# Mutating a minibinder against the copper chaperone PCu(A)C

The target is PCu(A)C, a copper chaperone from Alteromonadaceae.

Target sequence: MKKIWLVMLLSSFGVNAHVLFNNTQIRALPPGVPNTAAYFEVTNDTDTAITFVSGEADFAKRVEIHTHEQSGDMMQMRKLDSITVNAHETLVFQPGGLHVMLLGLTGSVKPGEHRQVTLISATGNRYSFTAVAVKPGETMSMHSHQH

The site includes a largely nonpolar loop from L29 to P34, a strand surface bearing histidines and methionines (H66, H68, M75, M77, H99, M101), and the charged residues R27 and K135. The binder has 78 residues and meets this site with its first helix, several strands and a loop.

Starting binder: MIKDVYLLKKDGTLYFIRFKGNDVYVAEFGKTYILPKKITVDEFWLIVENENNKIFDDDSKQISEEEFFDELKKLLSQ

All structures and outcomes here are computed predictions, not measurements. Each variant mutates the current lead, initially the starting binder, and is compared with it.

## 1. V41I

If we introduce V41I, predicted binding holds steady. V41, in the binder's first helix, only grazes target N35, and the longer isoleucine does the same. The mutation is not kept.

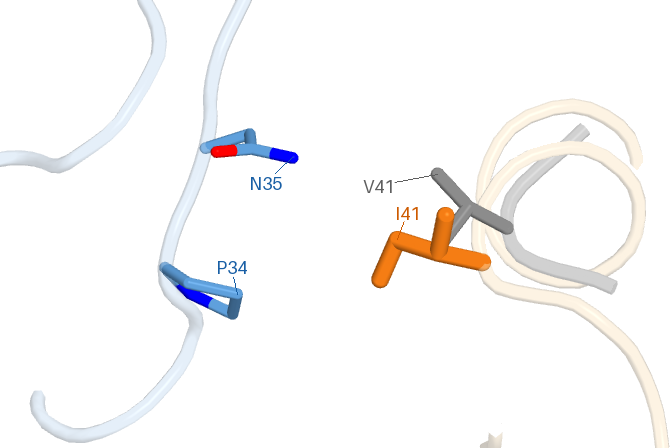
V41I beside target P34 and N35, with the old side chain in gray, the new one in orange and target residues in blue. In every panel, a dashed line is a polar contact in that particular model; the text counts only contacts that most of the models share.

## 2. L46M

Variant L46M behaves in the model as a binder equivalent to the current lead. Both side chains rest against target H68 and M75, so this helix position seems to accept either nonpolar shape. L46 stays.

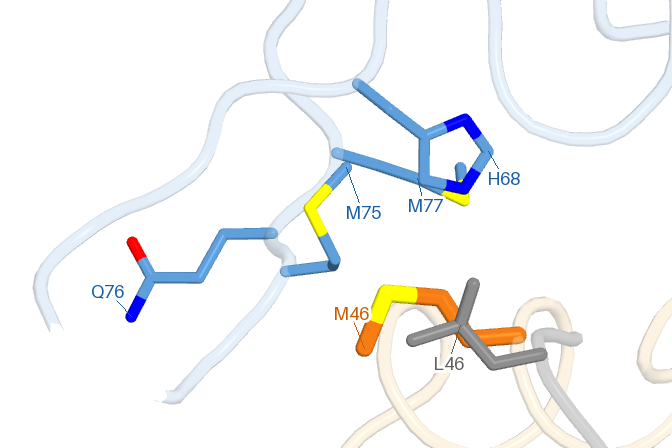
L46M with target H68, M75, Q76 and M77.

## 3. W45M

Following W45M, the target is predicted to be bound far better. The helix's tryptophan lies against target R27, L29, T36, A37 and M77. Methionine keeps L29 and T36 and reaches M101.

Elsewhere, binder V41 settles onto target N35 and D42 hydrogen-bonds to target H99. Binder Q62 trades packing on target P30 for a hydrogen bond to the P31 backbone, while V48 leaves target P136. A slim, flexible side chain probably lets the helix seat better than the rigid indole does. This variant becomes the current lead.

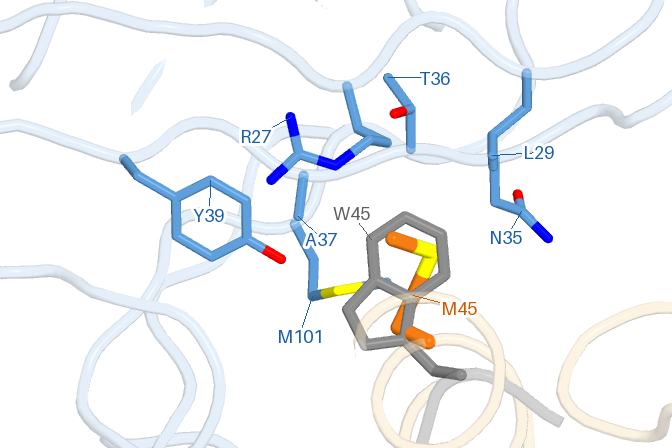
W45M among target R27, L29, N35, T36, A37, Y39 and M101.

## 4. E43P

On this prediction, E43P would make binding much weaker. E43 leans on target M77, whereas the proline variant cannot be placed reliably on the target. Proline lacks an amide hydrogen and restricts the backbone, so it may distort the binding helix. E43 stays.

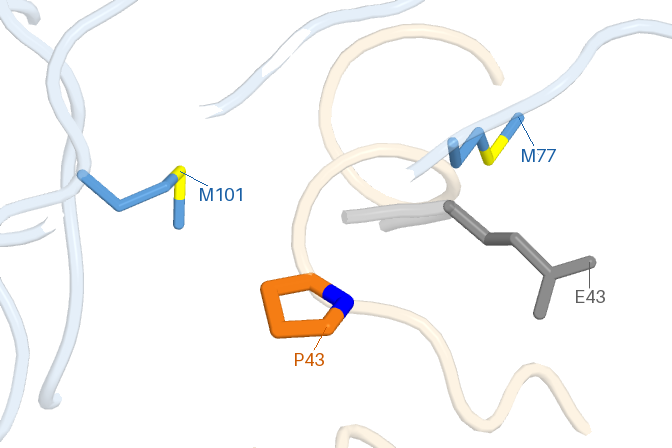
E43P, laid onto the earlier design's pose, near target M77 and M101.

## 5. Q62V

In the modelled complex, the Q62V variant binds more favorably than the current lead. Glutamine, on the binder's fifth strand, hydrogen-bonds to the backbone of target P31. Valine gives that up and sits against P30. A nonpolar contact with the proline ring may be worth more than a hydrogen bond that competes with water, and valine also suits strands. Q62V is carried forward.

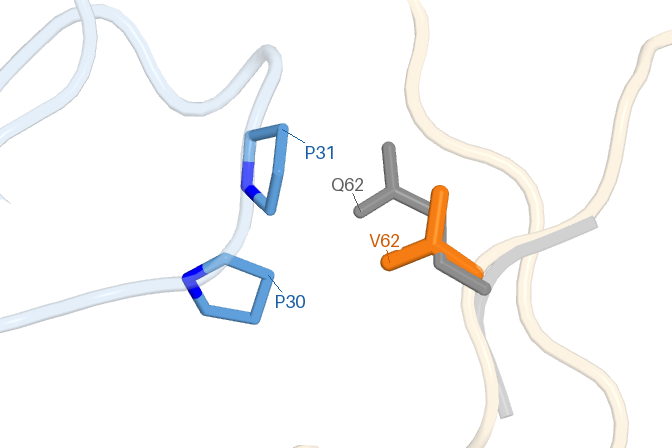
Q62V next to target P30 and P31.

## 6. V62E

If we introduce V62E, the prediction is looser binding. Glutamate still touches target P30, so the contacts alone do not explain the loss. A plausible cost is placing a charge against a nonpolar ring. V62 stays.

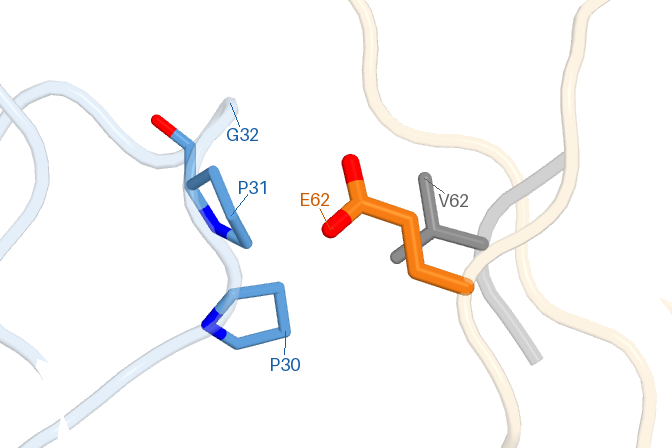
V62E with target P30, P31 and G32.

## 7. M45R

Variant M45R behaves in the model as a badly compromised binder. Methionine nestles against target L29, T36 and M101, but arginine yields no trustworthy bound arrangement. Its positive charge is probably hard to bury in this mostly nonpolar spot near target R27. M45 stays.

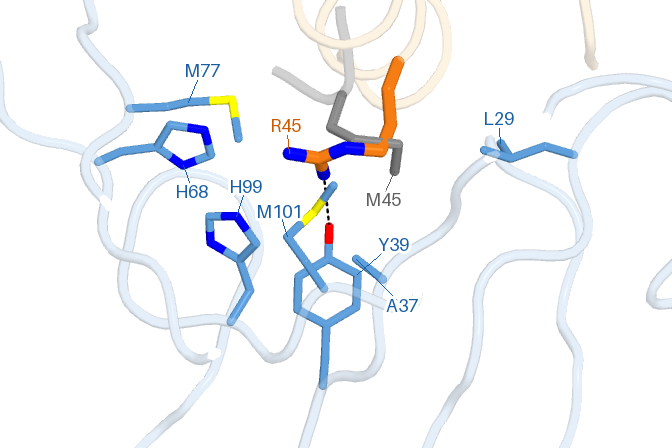
M45R with target L29, A37, Y39, H68, M77, H99 and M101.

## 8. V41I with M45 and V62 present

Following V41I, the target is predicted to be bound about as well as by the current lead. Valine now contacts target N35 and M101. Isoleucine adds L103, while binder L46 loses target M75. The gain and loss may offset each other, and V41 stays.

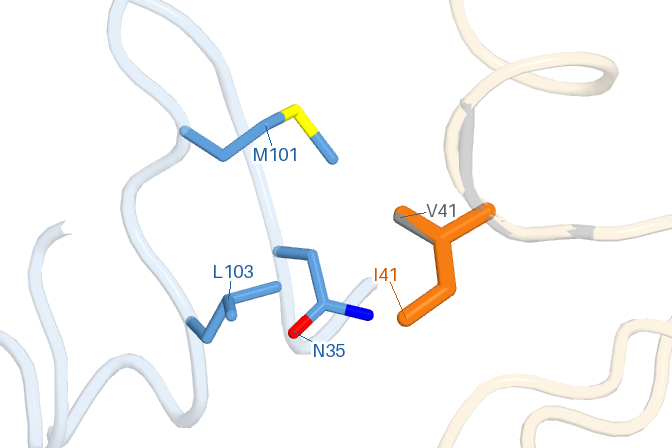
V41I against target N35, M101 and L103.

## 9. V41Q

On this prediction, V41Q would make binding essentially no different. Glutamine retains contact with target N35 and M101 and adds a hydrogen bond to N35, while binder L46 again loses target M75. Position 41 appears to tolerate polar and nonpolar side chains alike. The lead is unchanged.

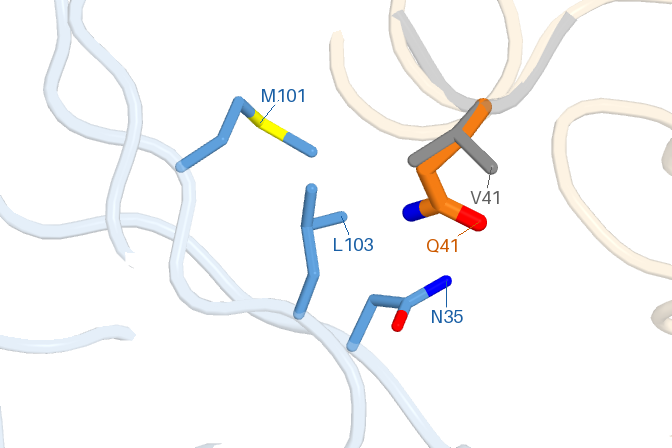
V41Q with target N35, M101 and L103.

## 10. V5A and F56Q

In the modelled complex, the V5A/F56Q variant binds far less favorably. V5, on the first strand, covers target G32 and V33, and alanine makes no lasting contact. F56, in a binder loop, lies on target L29, P30 and V33. Glutamine keeps P30, reaches P136 and hydrogen-bonds to the A28 backbone.

Both mutations remove nonpolar cover from the same target loop, which may explain the drop, but their shares cannot be separated. Neither is kept.

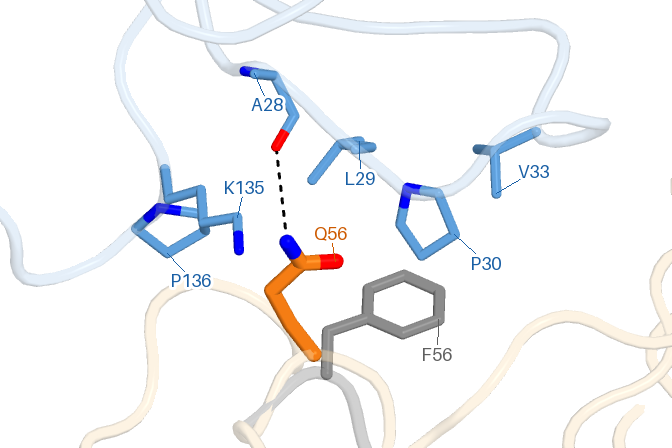
F56Q with target A28, L29, P30, V33, K135 and P136.

## 11. E43K

If we introduce E43K, computed binding stays level. Lysine leans on target M77 as glutamate does, and binder D58 comes near the like-charged target E138. Tolerance of a charge reversal suggests that proline's problem at position 43 lies in the backbone rather than the lost charge. E43 stays.

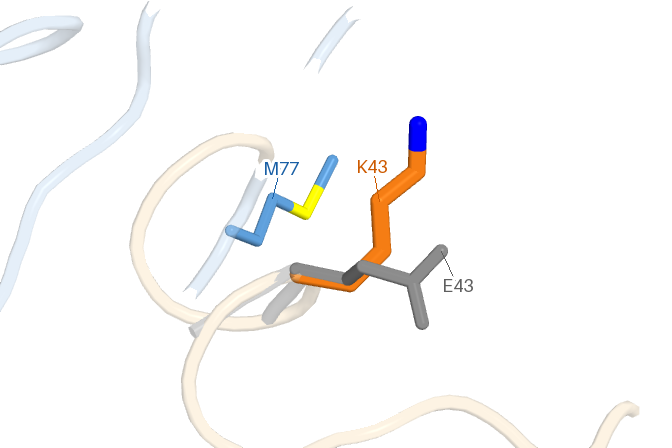
E43K beside target M77.

## 12. Y15F and I39V

Variant Y15F/I39V behaves in the model as an improved binder. Neither strand position touches the target consistently, before or after. Binder D42 loses its packing on target H68, and L46 loses target M75, so the contacts do not account for the gain. An effect on the binder's own fold is possible. Both mutations are carried forward, with neither credited alone.

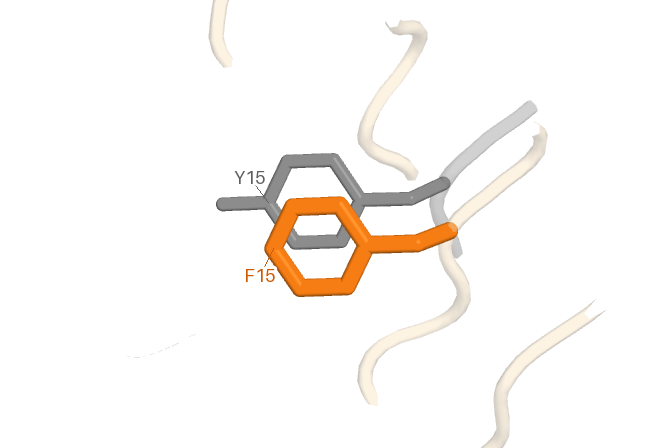
Y15F, with no target residue close enough to draw.

## 13. T32D

Following T32D, the target is predicted to be bound about as well as before. Neither threonine nor aspartate at this binder loop position makes a stable target contact, which fits the neutral result. T32 stays.

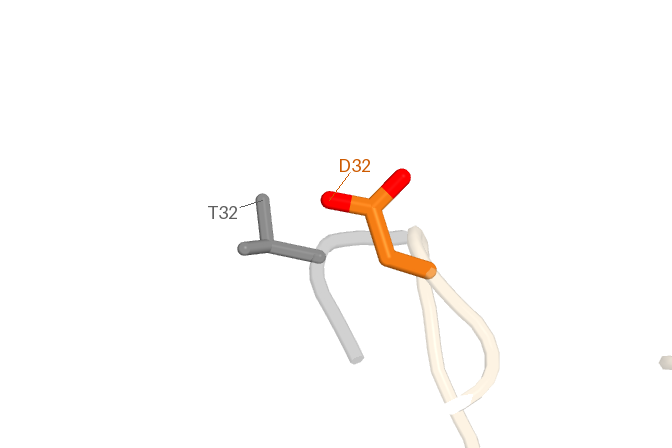
T32D, with no target residue near enough to show.

## 14. V5L and D42Q

On this prediction, V5L with D42Q would make binding weaker. Leucine only brushes target P31 and V33, where valine fits against G32 and V33, and binder K3 loses target P34. On the helix, D42 hydrogen-bonds to target H66, H68 and H99. Glutamine keeps the packing on H66 and M77 but loses those bonds.

A short carboxylate is a good acceptor for clustered histidines, which a longer, neutral amide may not match. Either mutation could be responsible, and neither is kept.

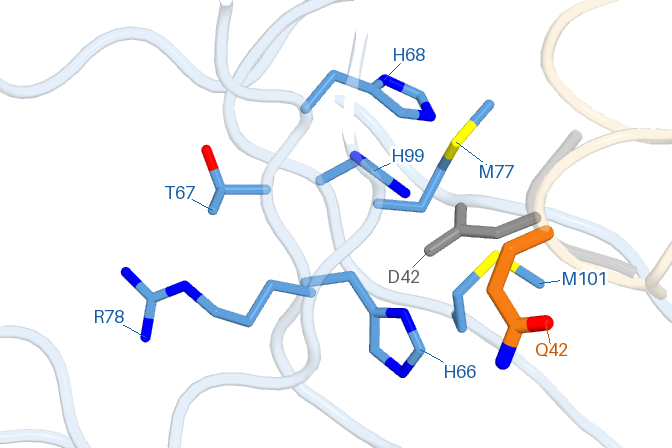
D42Q among target H66, T67, H68, M77, R78, H99 and M101.

## 15. F56W

In the modelled complex, the F56W variant binds about as favorably as the current lead. Tryptophan keeps target L29 and P30, exchanges V33 for P31 and P136, and hydrogen-bonds to the A28 backbone. Binder L7 gains target P30, and V48 gains target L29. The broader contact brings no clear benefit, so F56 stays.

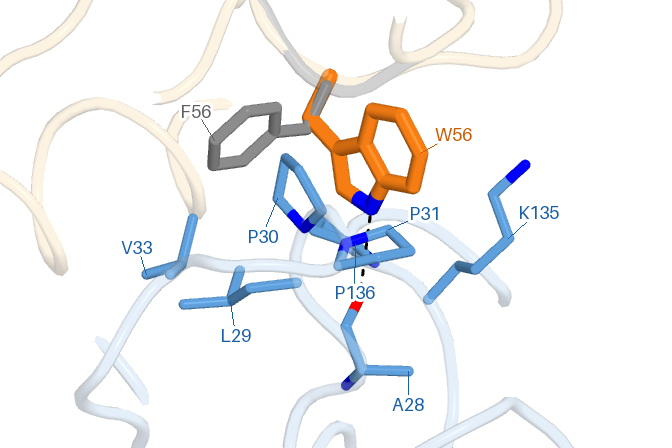
F56W with target A28, L29, P30, P31, V33, K135 and P136.

## 16. L35K and F56A

If we introduce L35K and F56A, the prediction is tighter binding. Binder position 35, on the fourth strand, has no persistent target contact as either residue. Alanine at 56 gives up target L29 and V33, keeps P30 and adds P136.

Binder L7, M45 and V48 gain target P30, A37 and L29 respectively, while E49 loses a hydrogen bond to target Y39. Neighbors may be compensating for the missing ring, although L7 and V48 make the same gains with tryptophan. Neither mutation is tested alone, and both are kept.

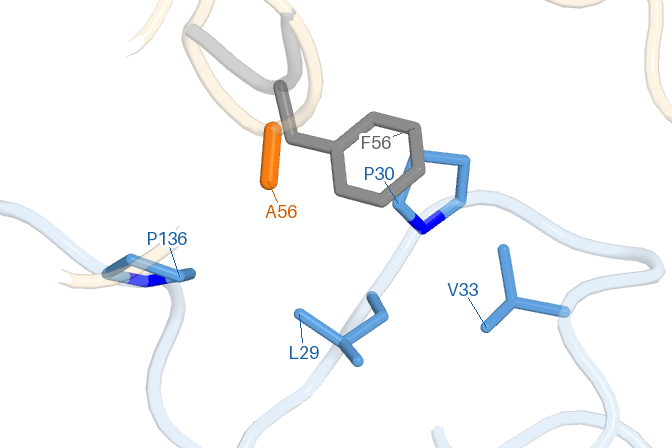
F56A with target L29, P30, V33 and P136.

## The resulting design

The best design overall carries Y15F, L35K, I39V, W45M, F56A and Q62V. It is predicted to bind far better than the starting binder, with a confidently modelled interface.

Final binder: MIKDVYLLKKDGTLFFIRFKGNDVYVAEFGKTYIKPKKVTVDEFMLIVENENNKIADDDSKVISEEEFFDELKKLLSQ

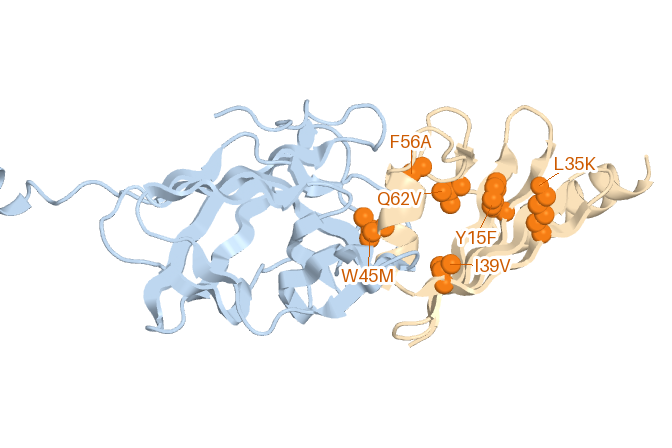
The final complex, with the target in pale blue, the binder in pale orange and side chains that differ from the start as orange spheres.

## What this target wants

The predictions favor a flexible, nonpolar side chain at binder position 45, where methionine fits against target R27, L29, T36, A37 and M101. They also favor nonpolar cover over the target's L29 to P34 loop, supplied by binder V5, L7, F19, V48, A56 and V62. Position 56 need not be aromatic, at least alongside L35K.

Acidic binder residues hold the polar contacts: D42 hydrogen-bonds to the target's histidines, and E49 and D58 form salt bridges with target R27 and K135. E49 and D58 are never mutated, and the case for V5 and D42 rests on double mutants. Positions 41, 43 and 46 tolerate some variation.

The predictions argue against tryptophan or arginine at 45, proline at 43 and glutamate at 62. Added bulk or an extra hydrogen bond does not by itself improve predicted binding.